A methionine, with a valine and a leucine nearby on the same helix, marks the site on our target, an RNA polymerase sigma-70 region 4 domain-containing protein from Acidimicrobiia. Facing it is a 64-residue minibinder with two helices.

Target sequence: MTAIDDPTARLVQALSDLEAAAQANVQRTRELQRRARALSRSLQAGKNIVDLVTSEEPPRMVELVTSNMAALETTGAEFRAAEALALRAEGLTIEAIADLFGVTRQRISALLKQKAAEPS

Starting binder: SDDEEIEALKKMMEIAEEAYEYFIKSVGGNPKLRRMFEEQLKGTKEVLELLIELVKIRKEKKES

The predicted pose of the binder on its target:
């Protein structure tokens, strides 16, 4: 039995992958917070703002933000699809799932159709 | 320009808020995972708010 053939197993794997991505982001988040505190201290100490902006070492803070978001994009989309599939397999109607997700029935129908397009 | 940079940072903050709030709601029954996303959103907003403030200060100095 593959994960795609068992909605519960697919959902468990998707949640595990989402947690792993969130955990991998912890270090980038700690670095972001450390840099924000250092920046605040430099400003309170009266350091030159142009120098602070132009001397930022790579990876830049905005790059750390986008890396965190990119790490979650794929796992988050799979989690949403796996959740909809598991609810459908439990017998919920597309309408009931749409109500739970706060989206249209058409949106849920599209999510469920992605199962047929994804490789096993 | 400074105005374009401020708008890009605000847009990035909006995108981050939407993405993390979605995950926080979606993992509602997993408190460890929810806290990780909440902490990541908080740290992201703090950084982006400070960067926006820096660009505003730079812009104000040029105009003064």
């Amino acid at each position: 039995m593959t994960a795609i053939d068992d909605p519960t197993a697919r959902l468990v794997q998707a949640l595990s992958d989402l947690e792993a991505a969130a955990q991998a982001n912890v270090q980038r988040t700690r670095e972001l917070q450390r840099r924000a505190r250092a920046l605040s201290r430099s400003l309170q100490a009266g350091k030159n703002i142009v120098d602070l902006v132009t001397s930022e070492e790579p990876p830049r803070m905005v790059e750390l933000v986008t890396s965190n978001m990119a790490a979650l994009e794929t796992t988050g989309a799979e989690f949403r699809a796996a959740e909809a599939l598991a609810l459908r397999a439990e017998g919920l109607t597309i309408e009931a799932i749409a109500d739970l997700f706060g989206v249209t029935r058409q949106r849920i129908s599209a999510l469920l159709k992605q199962k047929a397009a994804e490789p096993s | 320009s400074d105005d374009e940079e401020i708008e890009a940072l605000k847009k990035m903050m909006e995108i981050a808020e939407e993405a993390y709030e979605y995950f926080i709601k979606s993992v509602g029954g997993n408190p460890k995972l929810r806290r990780m996303f909440e902490e990541q959103l908080k740290g992201t907003k703090e950084v982006l708010e400070l960067l926006i403030e820096l660009v505003k200060i730079r812009k104000e100095k040029k105009e003064s």

That methionine is the target's M69, and the binder's first helix lies across it. Every structure and binding outcome here comes from computer prediction, not measurement. Each mutant is built on the best design so far, called the template, and compared with it. Mutations always refer to the binder.

## Mutant 1: A19P and S26Q

Problem: Should A19P with S26Q be considered a predicted gain in binding?

Solution: No, predicted binding is neutral. In the first helix, proline 19 trades a slight touch on target M69 for one on L72, while glutamine 26 only grazes target E83, L100 and F101. Both positions remain marginal, and the template stays.

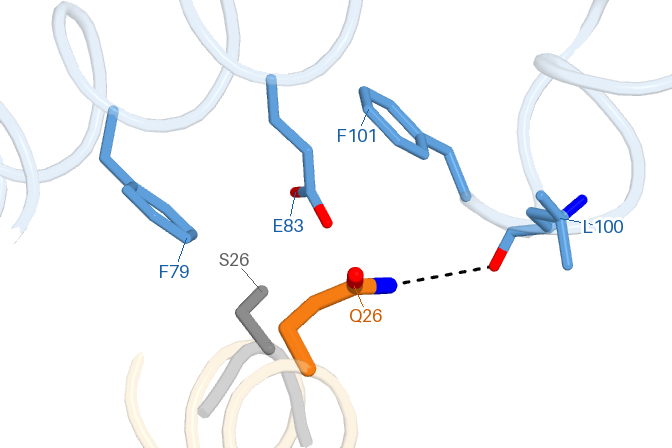
S26Q near target F79, E83, L100 and F101, with the old side chain gray, the new one orange and target residues blue. Here and below, any dashes link polar atoms that lie close in one sampled model; the text goes by what most predictions agree on, which may be fewer bonds.

## Mutant 2: L9P, A16L and Q40H

Problem: Is the L9P, A16L, Q40H mutant predicted to bind more tightly than the template?

Solution: No, predicted binding is weaker. In the template, L9 brushes target V62, A16 rests on target M69, and Q40 hydrogen-bonds to the backbone of target A22. The mutant has no reliable pose. Proline may disrupt the first helix, or leucine may crowd the interface, but we cannot separate the causes.

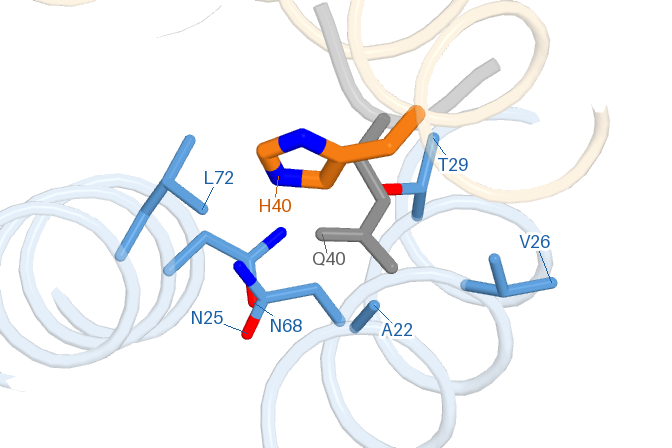
Q40H among target A22, N25, V26, T29, N68 and L72.

## Mutant 3: R58W

Problem: In the prediction, does R58W help, hurt or make no difference?

Solution: It helps. Near the end of the second helix, arginine hardly reaches target I49 and V53, whereas tryptophan settles against both and V50. This greasy patch probably suits a nonpolar partner better than a charged one. Binder N30 also gains a hydrogen bond to target E19. The mutant becomes the template.

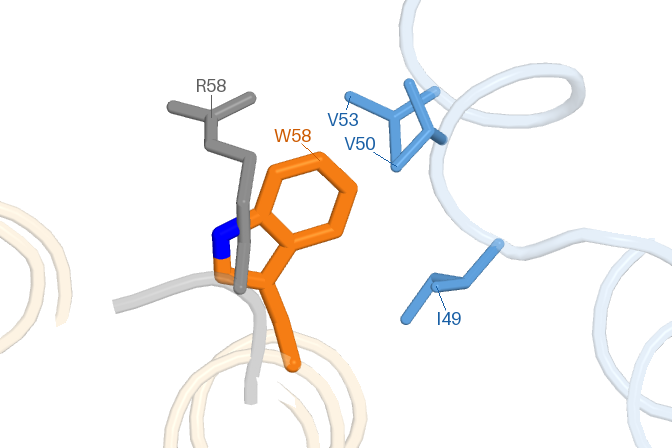
R58W beside target I49, V50 and V53.

## Mutant 4: M36L

Problem: Is M36L expected to bind the target worse?

Solution: Yes, worse. In the second helix, leucine meets the same target residues as methionine: A22, Q23 and V26. Target E19 loses its hydrogen bond with binder N30 but gains a salt bridge with binder K32. The contacts offer no clear explanation, and methionine stays.

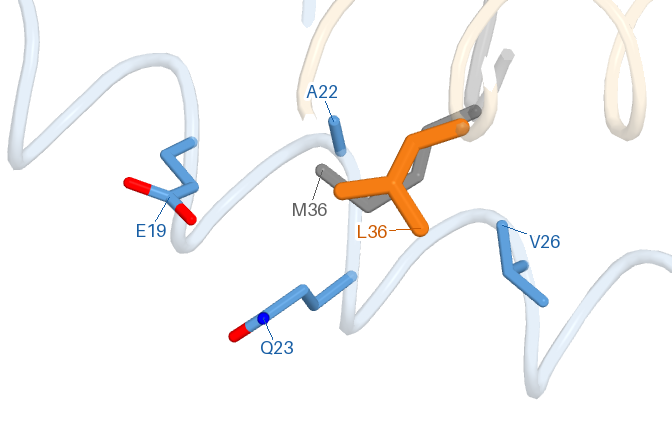
M36L beside target E19, A22, Q23 and V26.

## Mutant 5: A16E and E39P

Problem: Do A16E and E39P together count as a predicted gain?

Solution: No, they bring a large predicted loss, with no dependable pose. A16E puts a charge beside the target's nonpolar M69. E39P removes the partner of target R30 in a salt bridge and puts proline inside the second helix. Either could be responsible.

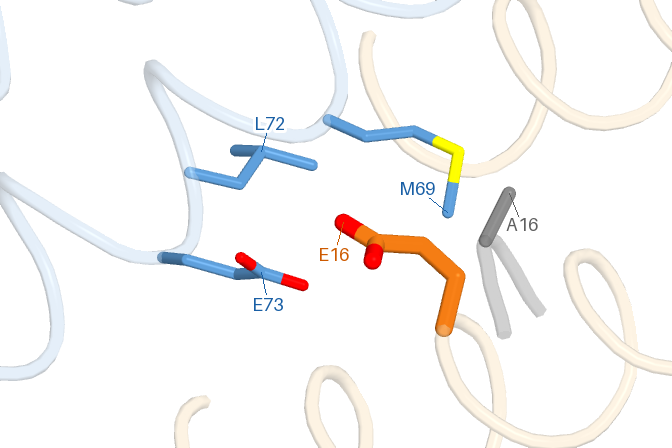
A16E near target M69, L72 and E73.

## Mutant 6: S26E and W58L

Problem: Does the S26E, W58L mutant bind more tightly in the model?

Solution: Yes, modelled binding is tighter. Serine 26 only skims target E83, but glutamate forms a salt bridge with target R80, despite the like charge of E83 nearby. Leucine 58 keeps target I49 while giving up tryptophan's contacts with V50 and V53. The salt bridge may drive the gain, though neither mutation is tested alone. Both enter the template.

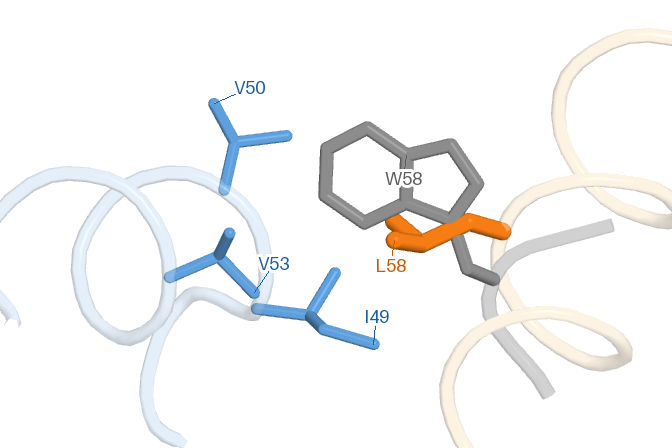
W58L beside target I49, V50 and V53.

## Mutant 7: M36L

Problem: How does M36L rate on this template: helpful, harmful or neutral?

Solution: Neutral, by prediction. Leucine again takes over methionine's contacts with target A22, Q23 and V26. The template already lacks the bond from binder N30 to target E19, which might be why the swap now costs little. The template is unchanged.

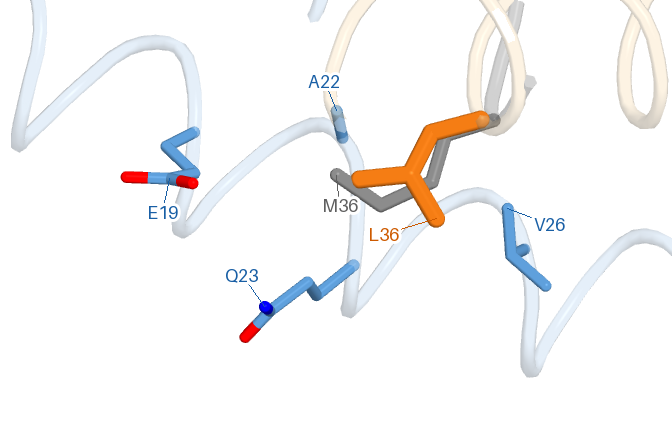
M36L with target E19, A22, Q23 and V26 around it.

## Mutant 8: T44W

Problem: Is T44W predicted to bind worse?

Solution: Yes, far worse. Threonine sits midway along the second helix, against target V65, and with tryptophan there is no convincing pose. The likely reason is that such a large ring cannot fit between the two proteins here.

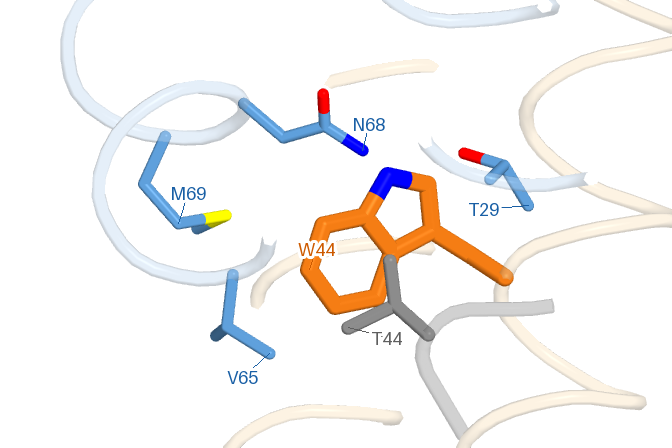
T44W among target T29, V65, N68 and M69.

## Mutant 9: E46D

Problem: Should we expect E46D to gain binding?

Solution: No, it is predicted to lose binding. From the second helix, glutamate hydrogen-bonds to target Q33 and forms a salt bridge with target R37. Aspartate holds no lasting contact. It has the same charge but is one carbon shorter, so reach appears to matter.

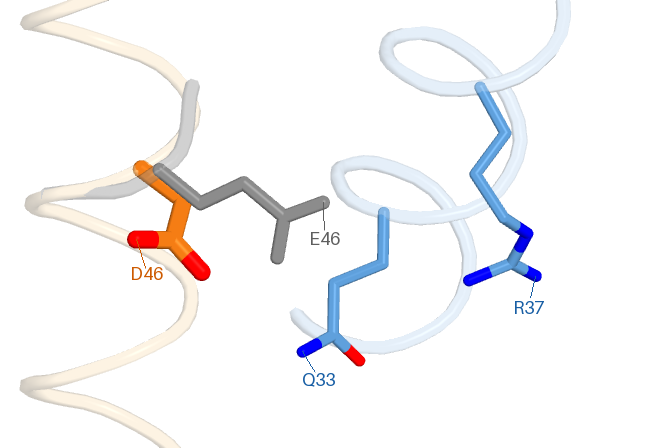
E46D opposite target Q33 and R37.

## Mutant 10: F37M, E46L and L58I

Problem: Is binding predicted to tighten with F37M, E46L and L58I?

Solution: No, it is predicted to be much weaker, and the pose is uncertain. F37M removes a ring nestled among target L18, A22 and L72. E46L removes the polar partner of target Q33 and R37, and L58I reshapes the side chain on target I49. The first two look costlier, but that is an inference.

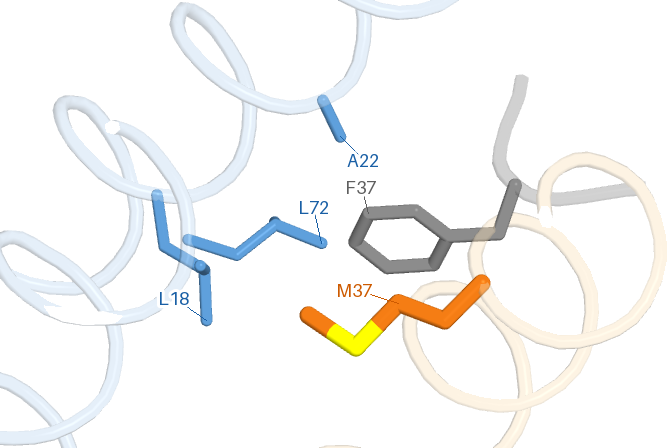
F37M among target L18, A22 and L72.

## Mutant 11: M36L, Q40A and L50I

Problem: Are M36L, Q40A and L50I together predicted to help, hurt or do neither?

Solution: They help. Leucine 36 preserves methionine's contacts, and isoleucine 50 keeps target A36 while exchanging L39 for R37. Alanine 40 gives up glutamine's hydrogen bonds to target A22 and N25, but binder Y20 now packs against N25 and hydrogen-bonds to it. The smaller residue plausibly makes room for the tyrosine, although no mutation earns the credit alone. All three are carried forward.

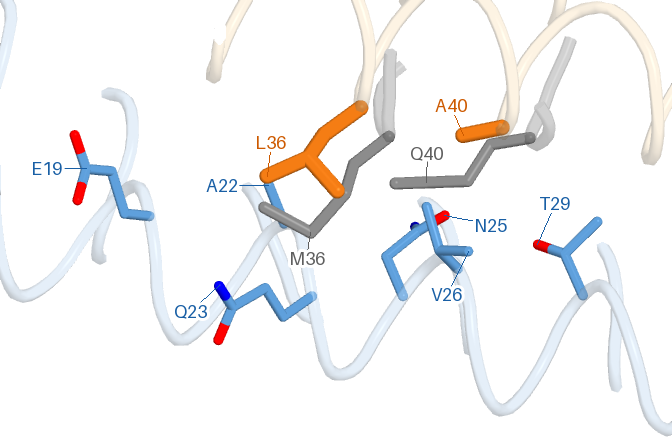
M36L and Q40A near target E19, A22, Q23, N25, V26 and T29.

## Mutant 12: I15K

Problem: Will I15K bind worse, according to the model?

Solution: No, about equally. Isoleucine and lysine both just brush target M69 from the first helix, which suggests a tolerant position at the rim. The template keeps isoleucine.

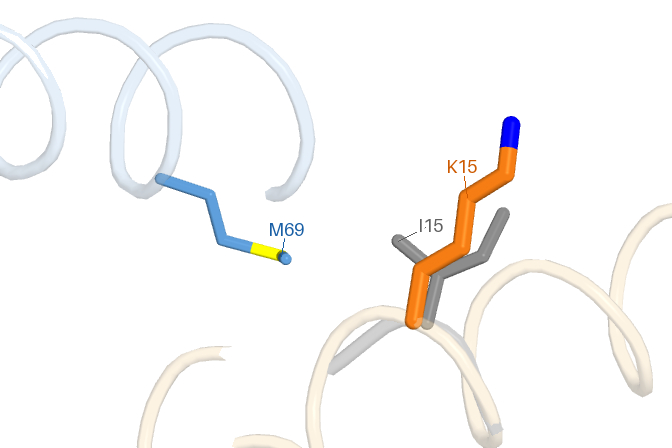
I15K next to target M69.

## Mutant 13: L33R, T44H and E46W

Problem: Does combining L33R, T44H and E46W give a predicted gain?

Solution: No, a large predicted loss. Arginine 33 forms a salt bridge with target E19 but drops leucine's contact with L18. Histidine 44 presses on target M69, which binder A16 no longer contacts. Tryptophan 46 lies against target Q33 and R37 without glutamate's polar bonds. The loss fits the earlier results at 44 and 46, without isolating either.

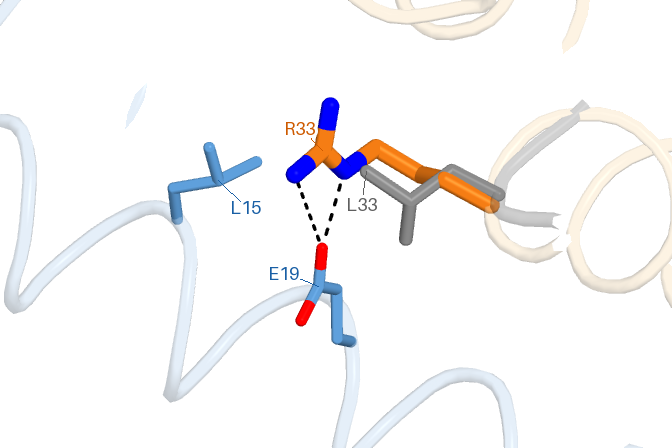
L33R near target L15 and E19, with the old binder laid onto the new pose.

## Mutant 14: A40F and I50V

Problem: Do A40F and I50V make predicted binding tighter?

Solution: No, it is essentially unchanged. Phenylalanine reaches target N25, M69 and L72, while binder Y20 loses its hold on N25 and M69. One ring seems to stand in for the other. Valine 50 keeps target A36 and trades R37 for L39. The template stays.

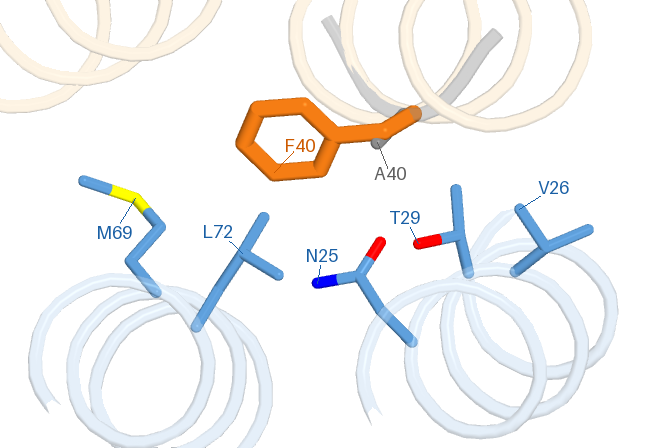
A40F among target N25, V26, T29, M69 and L72.

## Mutant 15: K32R and T44L

Problem: What is the predicted rating for K32R with T44L: helps, hurts or neutral?

Solution: It hurts badly. Arginine 32 preserves lysine's salt bridge with target E19. Leucine 44 pushes against target V65 and M69, where threonine has only a light touch on T29 and V65, and binder Y20 loses M69. Extra bulk at 44 is the likelier cause, given T44W.

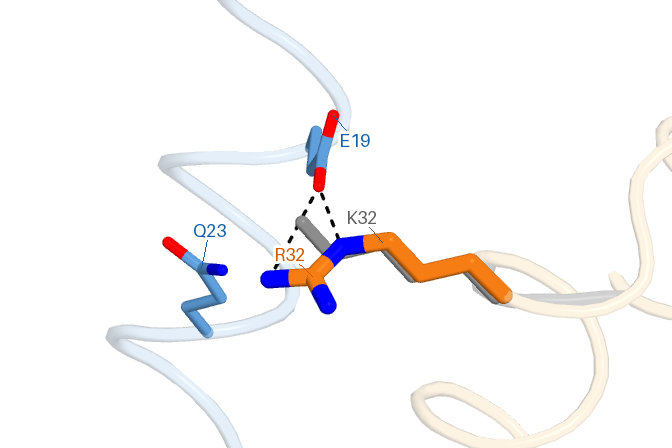
K32R beside target E19 and Q23.

## Mutant 16: N30Y, P31E and A40M

Problem: Is the N30Y, P31E, A40M mutant expected to bind worse?

Solution: Yes, worse. Tyrosine 30, in the loop, leans more fully on target L15, and position 31 makes no steady contact before or after. Methionine 40 fills in against target A22, N25 and V26, while binder Y20 loses N25. That displacement may matter, as may losing proline at the start of the second helix.

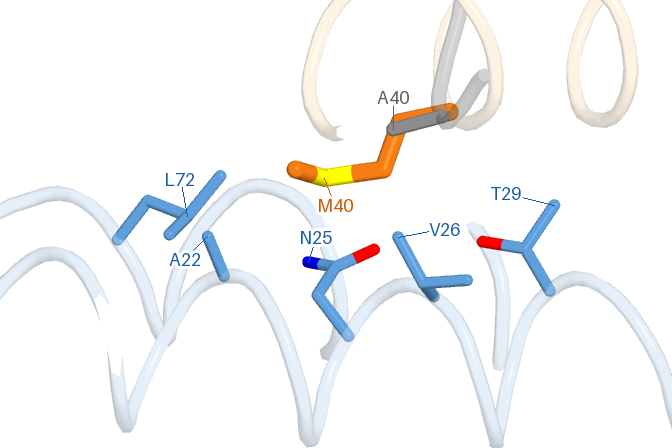
A40M among target A22, N25, V26, T29 and L72.

## Mutant 17: E5W

Problem: Should E5W be considered a predicted gain in binding?

Solution: Yes, it gains predicted binding. Early in the first helix, glutamate's salt bridge with target R60 gives way to tryptophan packing on target P59 and V62. Binder L51, L58 and K61 also pick up target P58, V53 and I49, respectively. Covering nonpolar surface seems worth more here than the charge pair. This becomes the template.

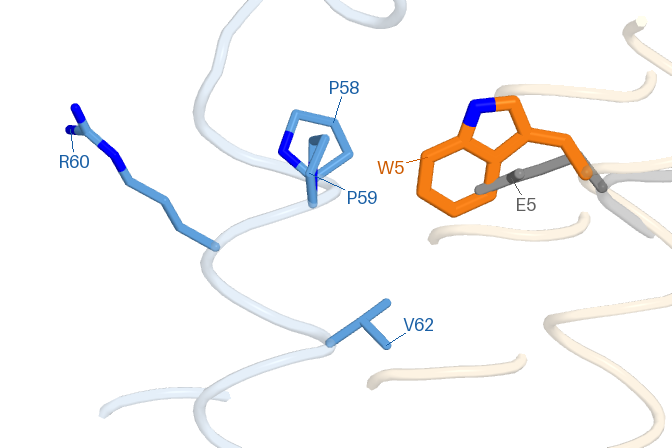
E5W beside target P58, P59, R60 and V62.

## Mutant 18: Y22D and A40Q

Problem: Is the Y22D, A40Q mutant predicted to bind more tightly?

Solution: No, predicted binding is weaker. Tyrosine 22 lies against target R80 and hydrogen-bonds to it, whereas aspartate makes no stable contact despite its complementary charge. Glutamine 40 recovers its bonds to target A22 and N25, but binder Y20 loses N25. Either change could explain the drop.

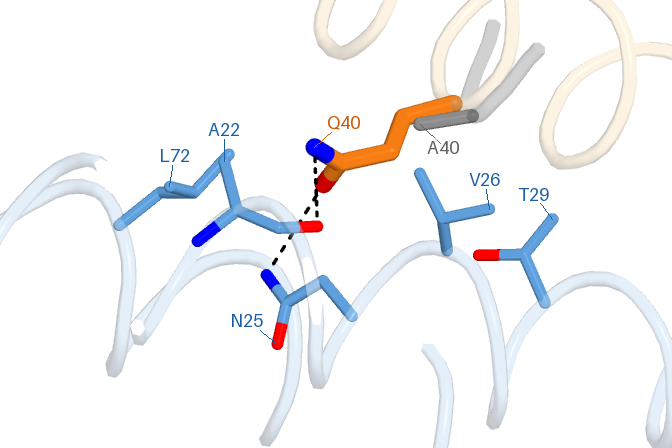
A40Q among target A22, N25, V26, T29 and L72.

## What this target wants

The best design is mutant 17, which carries E5W, S26E, M36L, Q40A, L50I and R58L. It has a confidently modelled interface and is predicted to bind far better than the starting binder.

Final binder: SDDEWIEALKKMMEIAEEAYEYFIKEVGGNPKLRRLFEEALKGTKEVLEILIELVKILKEKKES

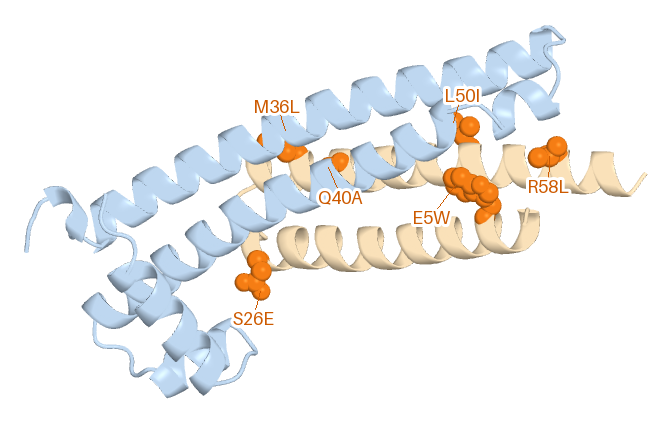
The final complex, with the target pale blue, the binder pale orange and side chains that differ from the start as orange spheres.

The predictions favor a long nonpolar contact surface. On the binder's first helix, W5 and M12 cover the target's P59, V62 and V65, while A16, Y20 and F23 cover its M69 and L72. On the second, L33, L36 and F37 meet the target between L18 and V26, V47 and I50 meet its A36, and L54, I57 and L58 gather on its I49.

They also favor polar side chains long enough to reach a partner, most clearly binder E46 for target Q33 and R37. Binder K32 pairs with target E19, binder E39 with target R30, and binder Y22 with target R80. Binder E26 is less certain, since the final model shows it near target E83 without its earlier salt bridge.

In the middle, the predictions favor small residues: threonine at 44, and alanine at 40, which leaves binder Y20 access to target N25. They argue against bulk at 44 and against shortening or removing the acid at 46. More tentatively, since these changes are only tested alongside others, they discourage larger residues at 16 and proline at 9 or 39.